Interviewer: The target is the ethanolamine utilization protein EutS from Eubacteriales.

Target sequence: MEFQNKQRIIQEFVPGKQVTMAHLIANPDGDIYKKLGVVGDVRGALGILTITPSEAAIIGADVAVKAAEVSLVFVDRFSGSLVICGDVASVEASLKAVLDVLEHTLKFTPTEITRS

Starting minibinder: PSKKEMAKRIFVLAAQAASGNEEAEREAESILKRAEKEDPEFGEDLREIVEIFEKIKEKRRNN

In silico complex, binder last:
Amino acid sequence: MEFQNKQRIIQEFVPGKQVTMAHLIANPDGDIYKKLGVVGDVRGALGILTITPSEAAIIGADVAVKAAEVSLVFVDRFSGSLVICGDVASVEASLKAVLDVLEHTLKFTPTEITRS
Amino acid sequence: PSKKEMAKRIFVLAAQAASGNEEAEREAESILKRAEKEDPEFGEDLREIVEIFEKIKEKRRNN
Repeated sequence: MEFQNKQRIIQEFVPGKQVTMAHLIANPDGDIYKKLGVVGDVRGALGILTITPSEAAIIGADVAVKAAEVSLVFVDRFSGSLVICGDVASVEASLKAVLDVLEHTLKFTPTEITRS
Repeated sequence: PSKKEMAKRIFVLAAQAASGNEEAEREAESILKRAEKEDPEFGEDLREIVEIFEKIKEKRRNN
């Protein structure tokens, strides 16, 4: 008996499990950290993820800092936003790691990393 | 809320708006208008944050 109804519906149609934006800003304006109210010498490329459901941003933050040499600029579990900084290669590696874990372990719909 | 917290909130709302969240877009604009009225220099700082995401949104739509 196929049981496509409940089990497969749960796996295929959990609404809102997705990464809604993944973006890398390779050379942000030098004042962006100051405008975000970050204290200290937080510099470099910015990586930005918005994740739904928003609580998964905490998981994303943990994966991100373990995957590469990046710093958290901020994480907001209520809006699902995660912002990291570091050199371009580290930020890119970190974004890819988060997308991989969310897609393959947690079944989130991924998105492409956009760049500016 | 402090200026730092308001800037973080605007950054988050702008990211959500760039992903198509119209409610986030309205909230961000409401906060921007109040901030600009009360402190024009700070309001300009917040608008610059929003412009980062507007550029991101334009690139995604042009693909």

All structures and effects on binding are computed rather than measured, so they may be mistaken.

The first design is A15S, in the binder's first helix, where alanine just grazes target M21 and T50. What happens?

Designer: Predicted stability is about the same, so the start remains the parent sequence. Serine brushes those residues and target S81, while a few contacts elsewhere drop out. Its hydroxyl seems to find no useful partner.

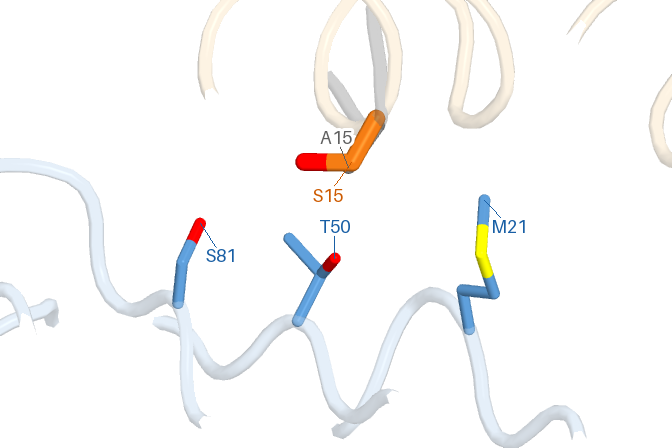
A15S beside target M21, T50 and S81, with the old side chain gray, the new one orange and target residues blue. Here and below, any dashes link polar atoms that lie close in one sampled model; the discussion ignores those that don't recur across predictions.

Interviewer: What about F11V/A15W/E48V? Binder F11 sits against target L36, I48, F74 and V83, A15 is near target M21 and T50, and E48 forms a salt bridge with target K35.

Designer: That is predicted to destabilize the complex. The binder cannot be placed reliably, so its new contacts are unknown. Shrinking a hydrophobic anchor, adding a bulky ring and removing a charge pair could each contribute.

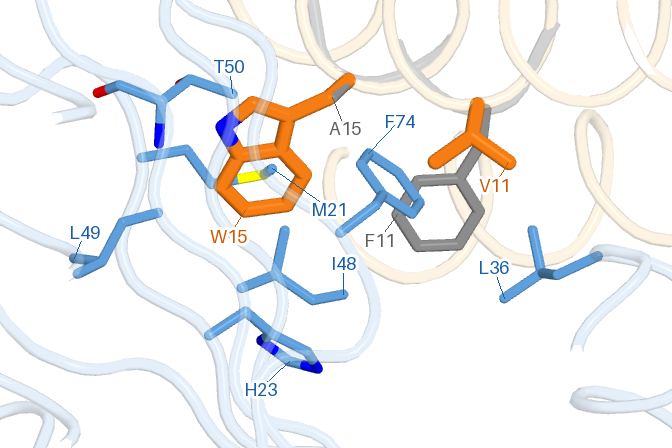
F11V and A15W overlaid on the parent's pose, near target M21, L36, I48 and F74.

Interviewer: Next is V12S. The valine rests against target F74, S79 and S81.

Designer: It is predicted to stabilize the complex greatly, and becomes the parent sequence. Serine still touches target F74 and hydrogen bonds to D76, S79 and S81, with its backbone also bonding to S81. Binder K8, F11 and Q16 gain packing too. A small hydroxyl probably satisfies this polar patch while letting the helix settle closer.

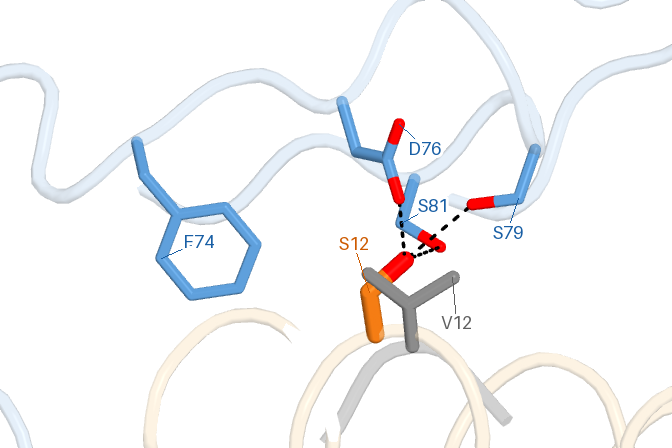
V12S with target F74, D76, S79 and S81.

Interviewer: And K4L/S12G/G43A? Binder K4 touches target G37, S12 holds those hydrogen bonds, and G43, in the third helix, has no lasting target contact.

Designer: A large destabilization is predicted. L4 touches target L36 and G37, and A43 stays uninvolved. G12 keeps only the backbone bond to target S81. I suspect the missing hydroxyl and glycine's flexibility within a helix, though this design doesn't separate the substitutions.

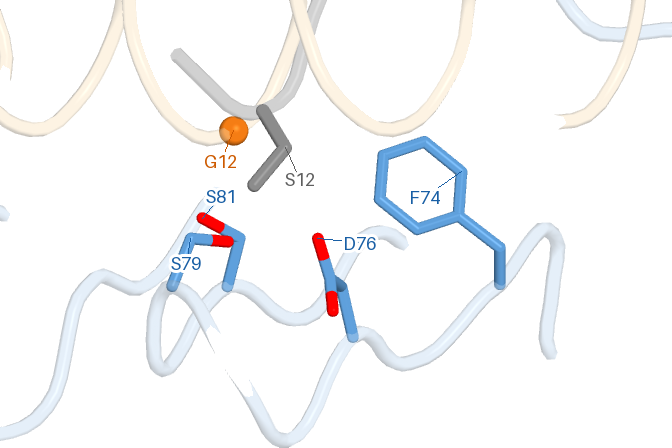
S12G with target F74, D76, S79 and S81.

Interviewer: How does A18F/D45E fare? A18, in the binder's first helix, meets target M21, and D45, in its third, lies against target K35.

Designer: The pair is predicted to destabilize the complex. F18 reaches only the same methionine, and E45 hardly meets the lysine. Binder R9 gains a salt bridge to target D76, but binder I56 and R60 lose target I25 and M21, respectively. The larger side chains may unsettle the third helix.

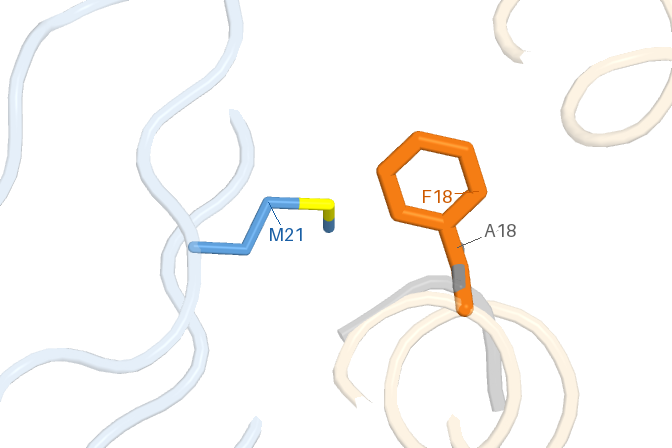
A18F with target M21.

Interviewer: Then I49E, in the third helix, where isoleucine contacts target I32 and K35?

Designer: This is predicted to destabilize the complex severely, and no dependable bound arrangement emerges. Although a lysine is nearby, this site probably needs nonpolar contact with the target helix, and partly burying a carboxylate is costly.

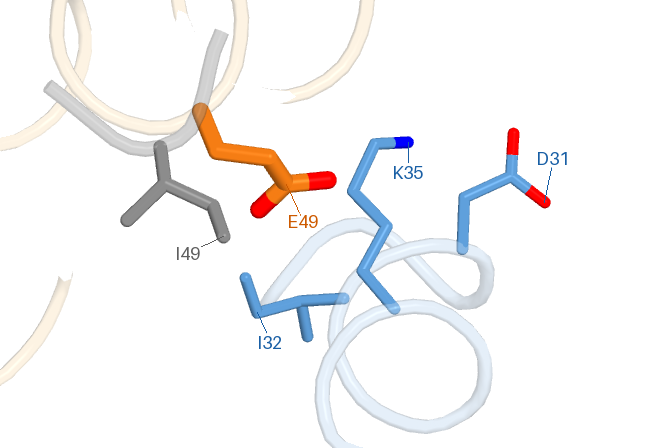
I49E overlaid on the parent's pose, near target D31, I32 and K35.

Interviewer: What does K8I/S12Q do? Binder K8 lies along target L36 and F74, and S12 bonds to target D76, S79 and S81.

Designer: It is predicted to destabilize the complex greatly. The placement is too uncertain to read contacts from. Glutamine may be too long for serine's site, and branched isoleucine may fit poorly where a flexible chain lies.

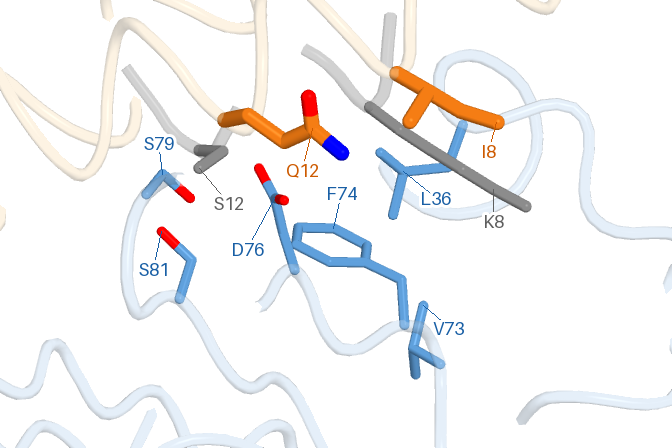
S12Q and K8I with target L36, F74, D76, S79 and S81.

Interviewer: Consider K8R/Q16N. Binder K8 touches target L36 and F74. Q16 rests on target T50 and S79, bonding to S81 and the S79 backbone.

Designer: Together they are predicted to stabilize the complex, and both join V12S in the parent sequence. R8 retains the packing and adds hydrogen bonds to the backbones of target L36 and V73. N16 preserves glutamine's bonds with a shorter chain. Arginine's broad donor group and asparagine's lower flexibility could both help, so neither gets sole credit.

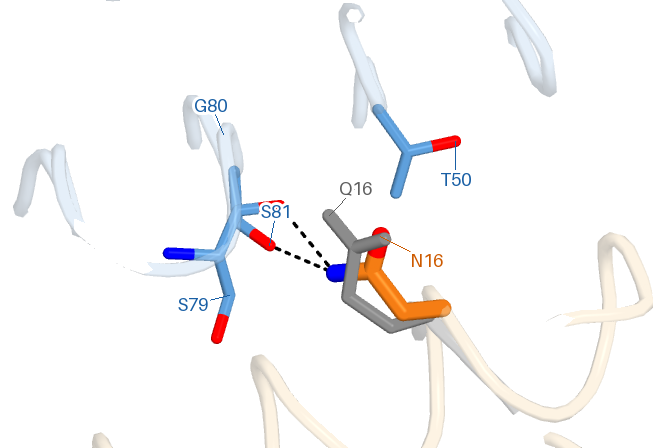
Q16N with target T50, S79, G80 and S81.

Interviewer: Next comes S12F. In this parent, the serine bonds to target D76 and S81.

Designer: The prediction is a strongly destabilized complex. The ring lies against target F74, D76 and S81 without those hydrogen bonds, and binder R8, F11 and N16 each lose some packing. Its bulk likely props the helix away from the surface.

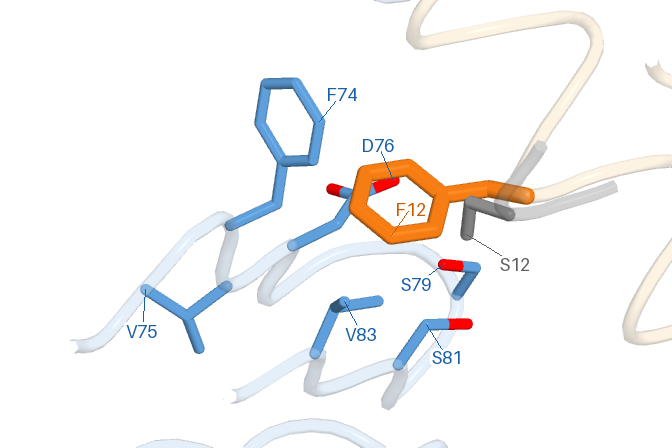
S12F with target F74, D76, S79 and S81.

Interviewer: And A7T, in the first helix? Alanine only skims target K35 and L36.

Designer: Computed stability hardly moves, and the parent sequence stays. Threonine settles against target K35 while binder I49 loses its contact there, so the changes may cancel.

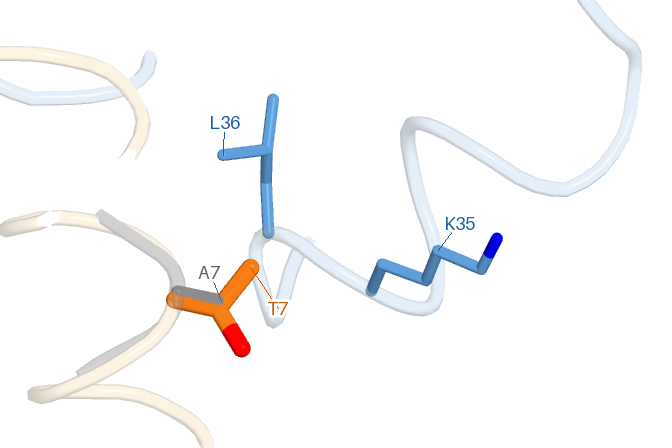
A7T with target K35 and L36.

Interviewer: What of I56V? This third-helix isoleucine touches H23 and I25 on a target strand.

Designer: It is predicted to be roughly neutral and isn't kept. Valine holds target H23 but loses I25. Binder F53 and R60 also shed contacts, while R9 gains polar ones with target D76 and S79, perhaps compensating.

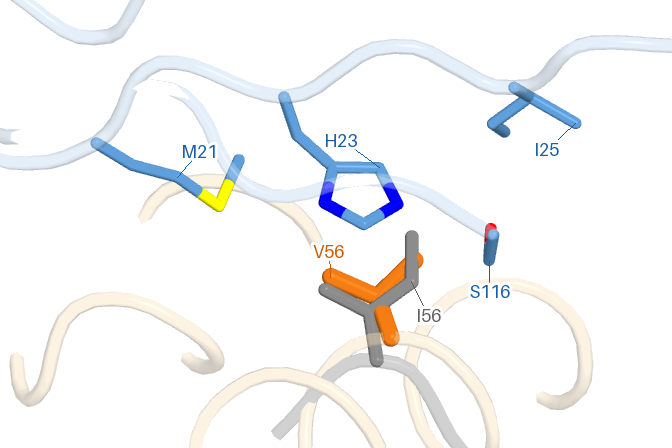
I56V with target M21, H23, I25 and S116.

Interviewer: Now R8M/R60F. Binder R8 bonds to the backbones of target L36 and V73 and lies along L36 and F74. R60, in the third helix, touches target M21 and bonds to T114.

Designer: These substitutions are predicted to destabilize the complex. M8 retains only target F74, and F60 rests against target H23, T114 and R115. Neither side chain can replace arginine's hydrogen bonds, which plausibly explains the loss, though their shares are unknown.

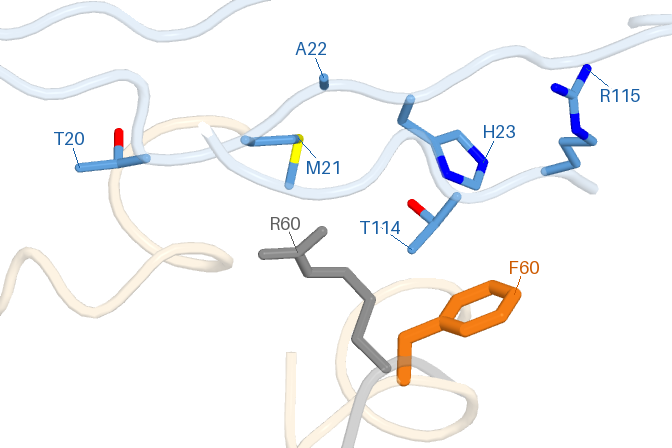
R60F with target M21, H23, T114 and R115.

Interviewer: How about K4L/S19A? Both are in the binder's first helix, with K4 against target G37 and S19 hydrogen bonded to target T20.

Designer: The complex is predicted to be about as stable as before, so the parent sequence stands. L4 shifts to target L36, and A19 touches T20 without bonding. That hydrogen bond looks dispensable, unless leucine offsets its loss.

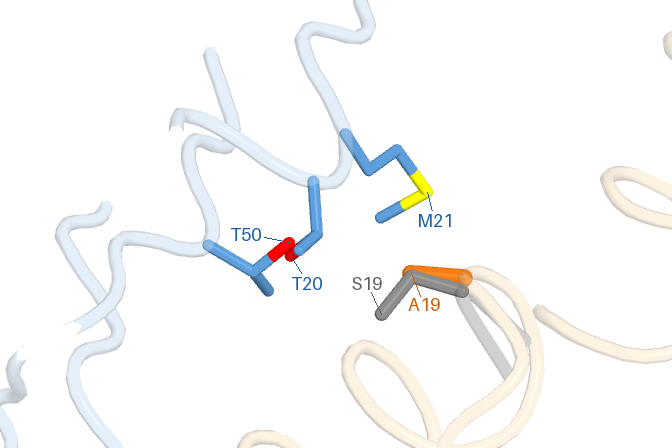
S19A with target T20, M21 and T50.

Interviewer: Take R8K/F11L/S12V. Binder R8 bonds to the target backbone, F11 nestles among target I32, L36, I48, F74 and V83, and S12 bonds to target D76 and S81.

Designer: That combination is predicted to destabilize the complex sharply. K8 touches target V38 and F74, L11 keeps only target V83, and V12 meets target F74 and S81. The hydrogen bonds from positions 8 and 12 vanish. The hydrophobic and polar anchors appear to weaken together.

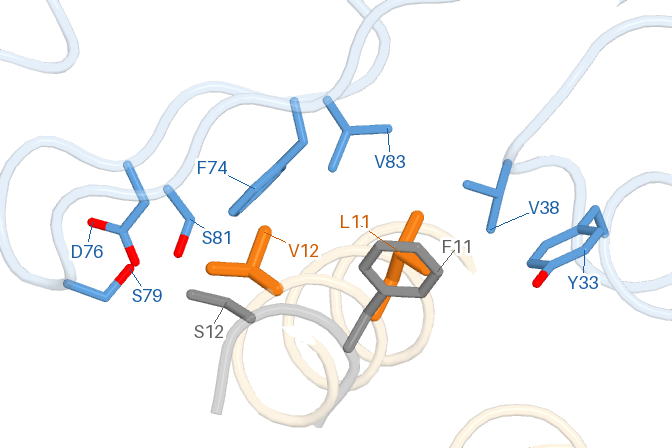
F11L and S12V with target F74, D76, S81 and V83.

Interviewer: What happens with A7V, at the alanine that lightly brushes target K35 and L36?

Designer: A large destabilization is predicted. Valine contacts both, but binder R8 loses its hold on target L36, and N16 its bond to target S81. Valine may compete with the arginine for room. Yet similarly sized threonine is tolerated, and the contacts don't fully explain the gap.

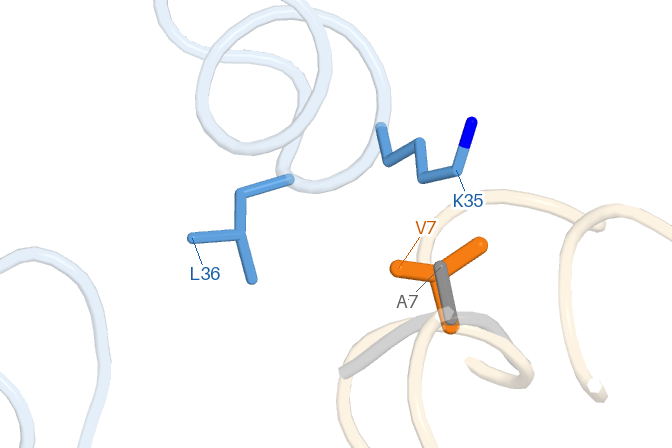
A7V with target K35 and L36.

Interviewer: And A7Q/N16Y? That changes the same alanine, plus the asparagine that touches target T50 and bonds to S79 and S81.

Designer: It is predicted to destabilize the complex greatly. Q7 bonds to the target backbone at K35, and Y16 does so at I51 and S79, giving up S81. Meanwhile binder R8 loses target L36, and F11 loses target I32. The new bonds may come at the expense of better existing contacts.

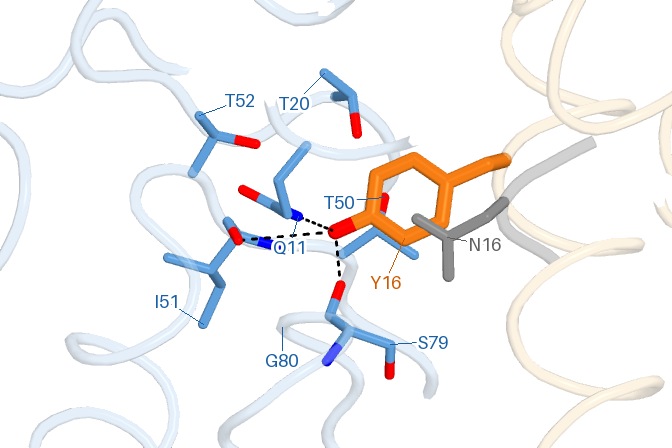
N16Y with target T50, I51, S79 and G80.

Interviewer: Next is S19A/I56V/K59A. Binder S19 bonds to target T20, I56 touches target H23 and I25, and K59, further along the third helix, scarcely reaches target S116.

Designer: This design is predicted to stabilize the complex and becomes the parent sequence. A19 rests on target T20, V56 on target H23 and I25, and A59 on target S116. Binder N63 gains target T114, although F53 and R60 lose contacts. Smaller side chains may let this end fit more snugly. K59A is the only untried substitution here, but it never appears alone, so the gain may need the combination.

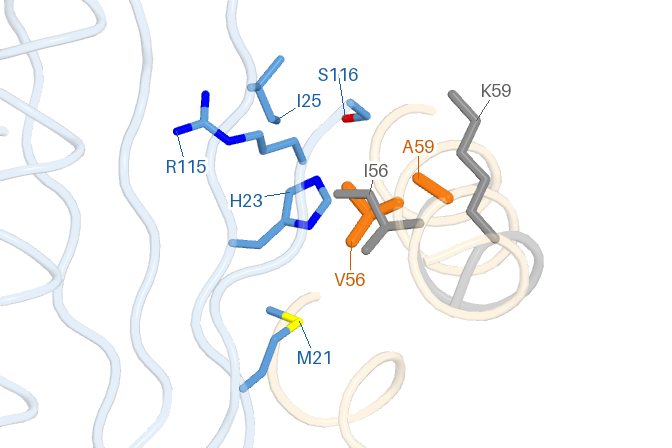
I56V and K59A with target H23, I25 and S116.

Interviewer: What about N16H? Asparagine still sits against target T50, bonding to S81 and the S79 backbone.

Designer: Predicted stability is essentially unchanged, so asparagine stays. Histidine preserves those interactions and adds a bond to the backbone of target G80. It seems to fill the same polar role, with no net benefit from the addition.

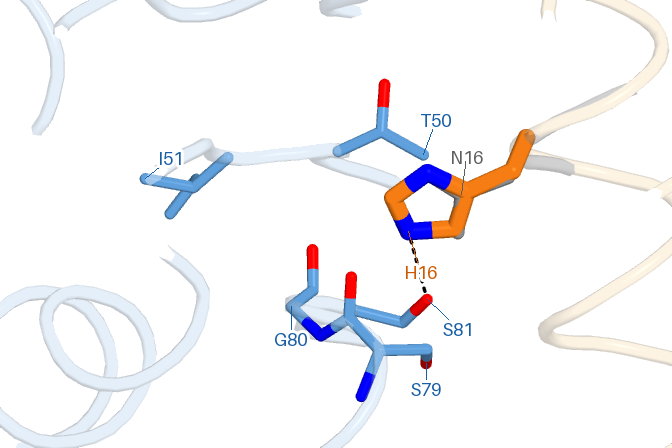
N16H with target T50, S79, G80 and S81.

Interviewer: Which design comes out best overall?

Designer: The one carrying K8R/V12S/Q16N/S19A/I56V/K59A. It is predicted to form a far more stable complex than the start, with a confidently modelled interface.

Final sequence: PSKKEMARRIFSLAANAAAGNEEAEREAESILKRAEKEDPEFGEDLREIVEIFEKVKEARRNN

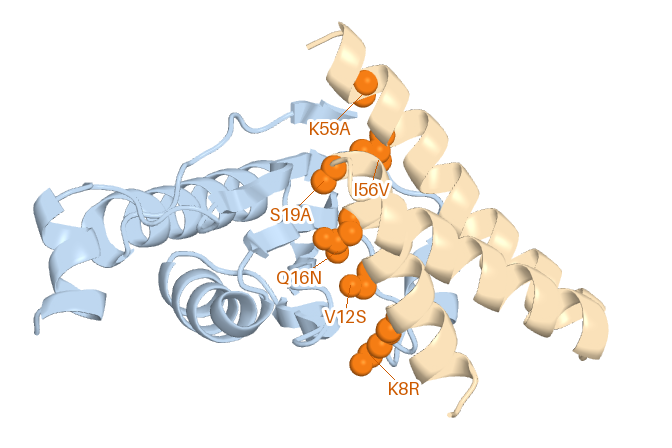
The final complex, with the target pale blue, the binder pale orange and side chains that differ from the start as orange spheres.

Interviewer: So what does this target want from a binder?

Designer: The predictions favor a first helix with hydrophobic and polar anchors side by side. Binder F11 covers the nonpolar patch around target L36, I48 and F74. Serine at 12, the clearest single gain, supplies a small hydroxyl for target D76 and S81. Arginine at 8, reaching the target backbone, is favored together with asparagine at 16, where histidine also serves.

On the third helix, they favor a hydrophobic residue at 49, beside the target helix bearing I32 and K35. The best design also keeps binder E48 paired with target K35 and R60 against target M21 and T114, though neither is tested alone. Small side chains at binder positions 19, 56 and 59 are favored as a group.

The predictions argue against bulk or loss of the hydroxyl at 12, glutamate at 49 and valine at 7, and against adding contacts that cost the binder those made by R8, F11 and S12.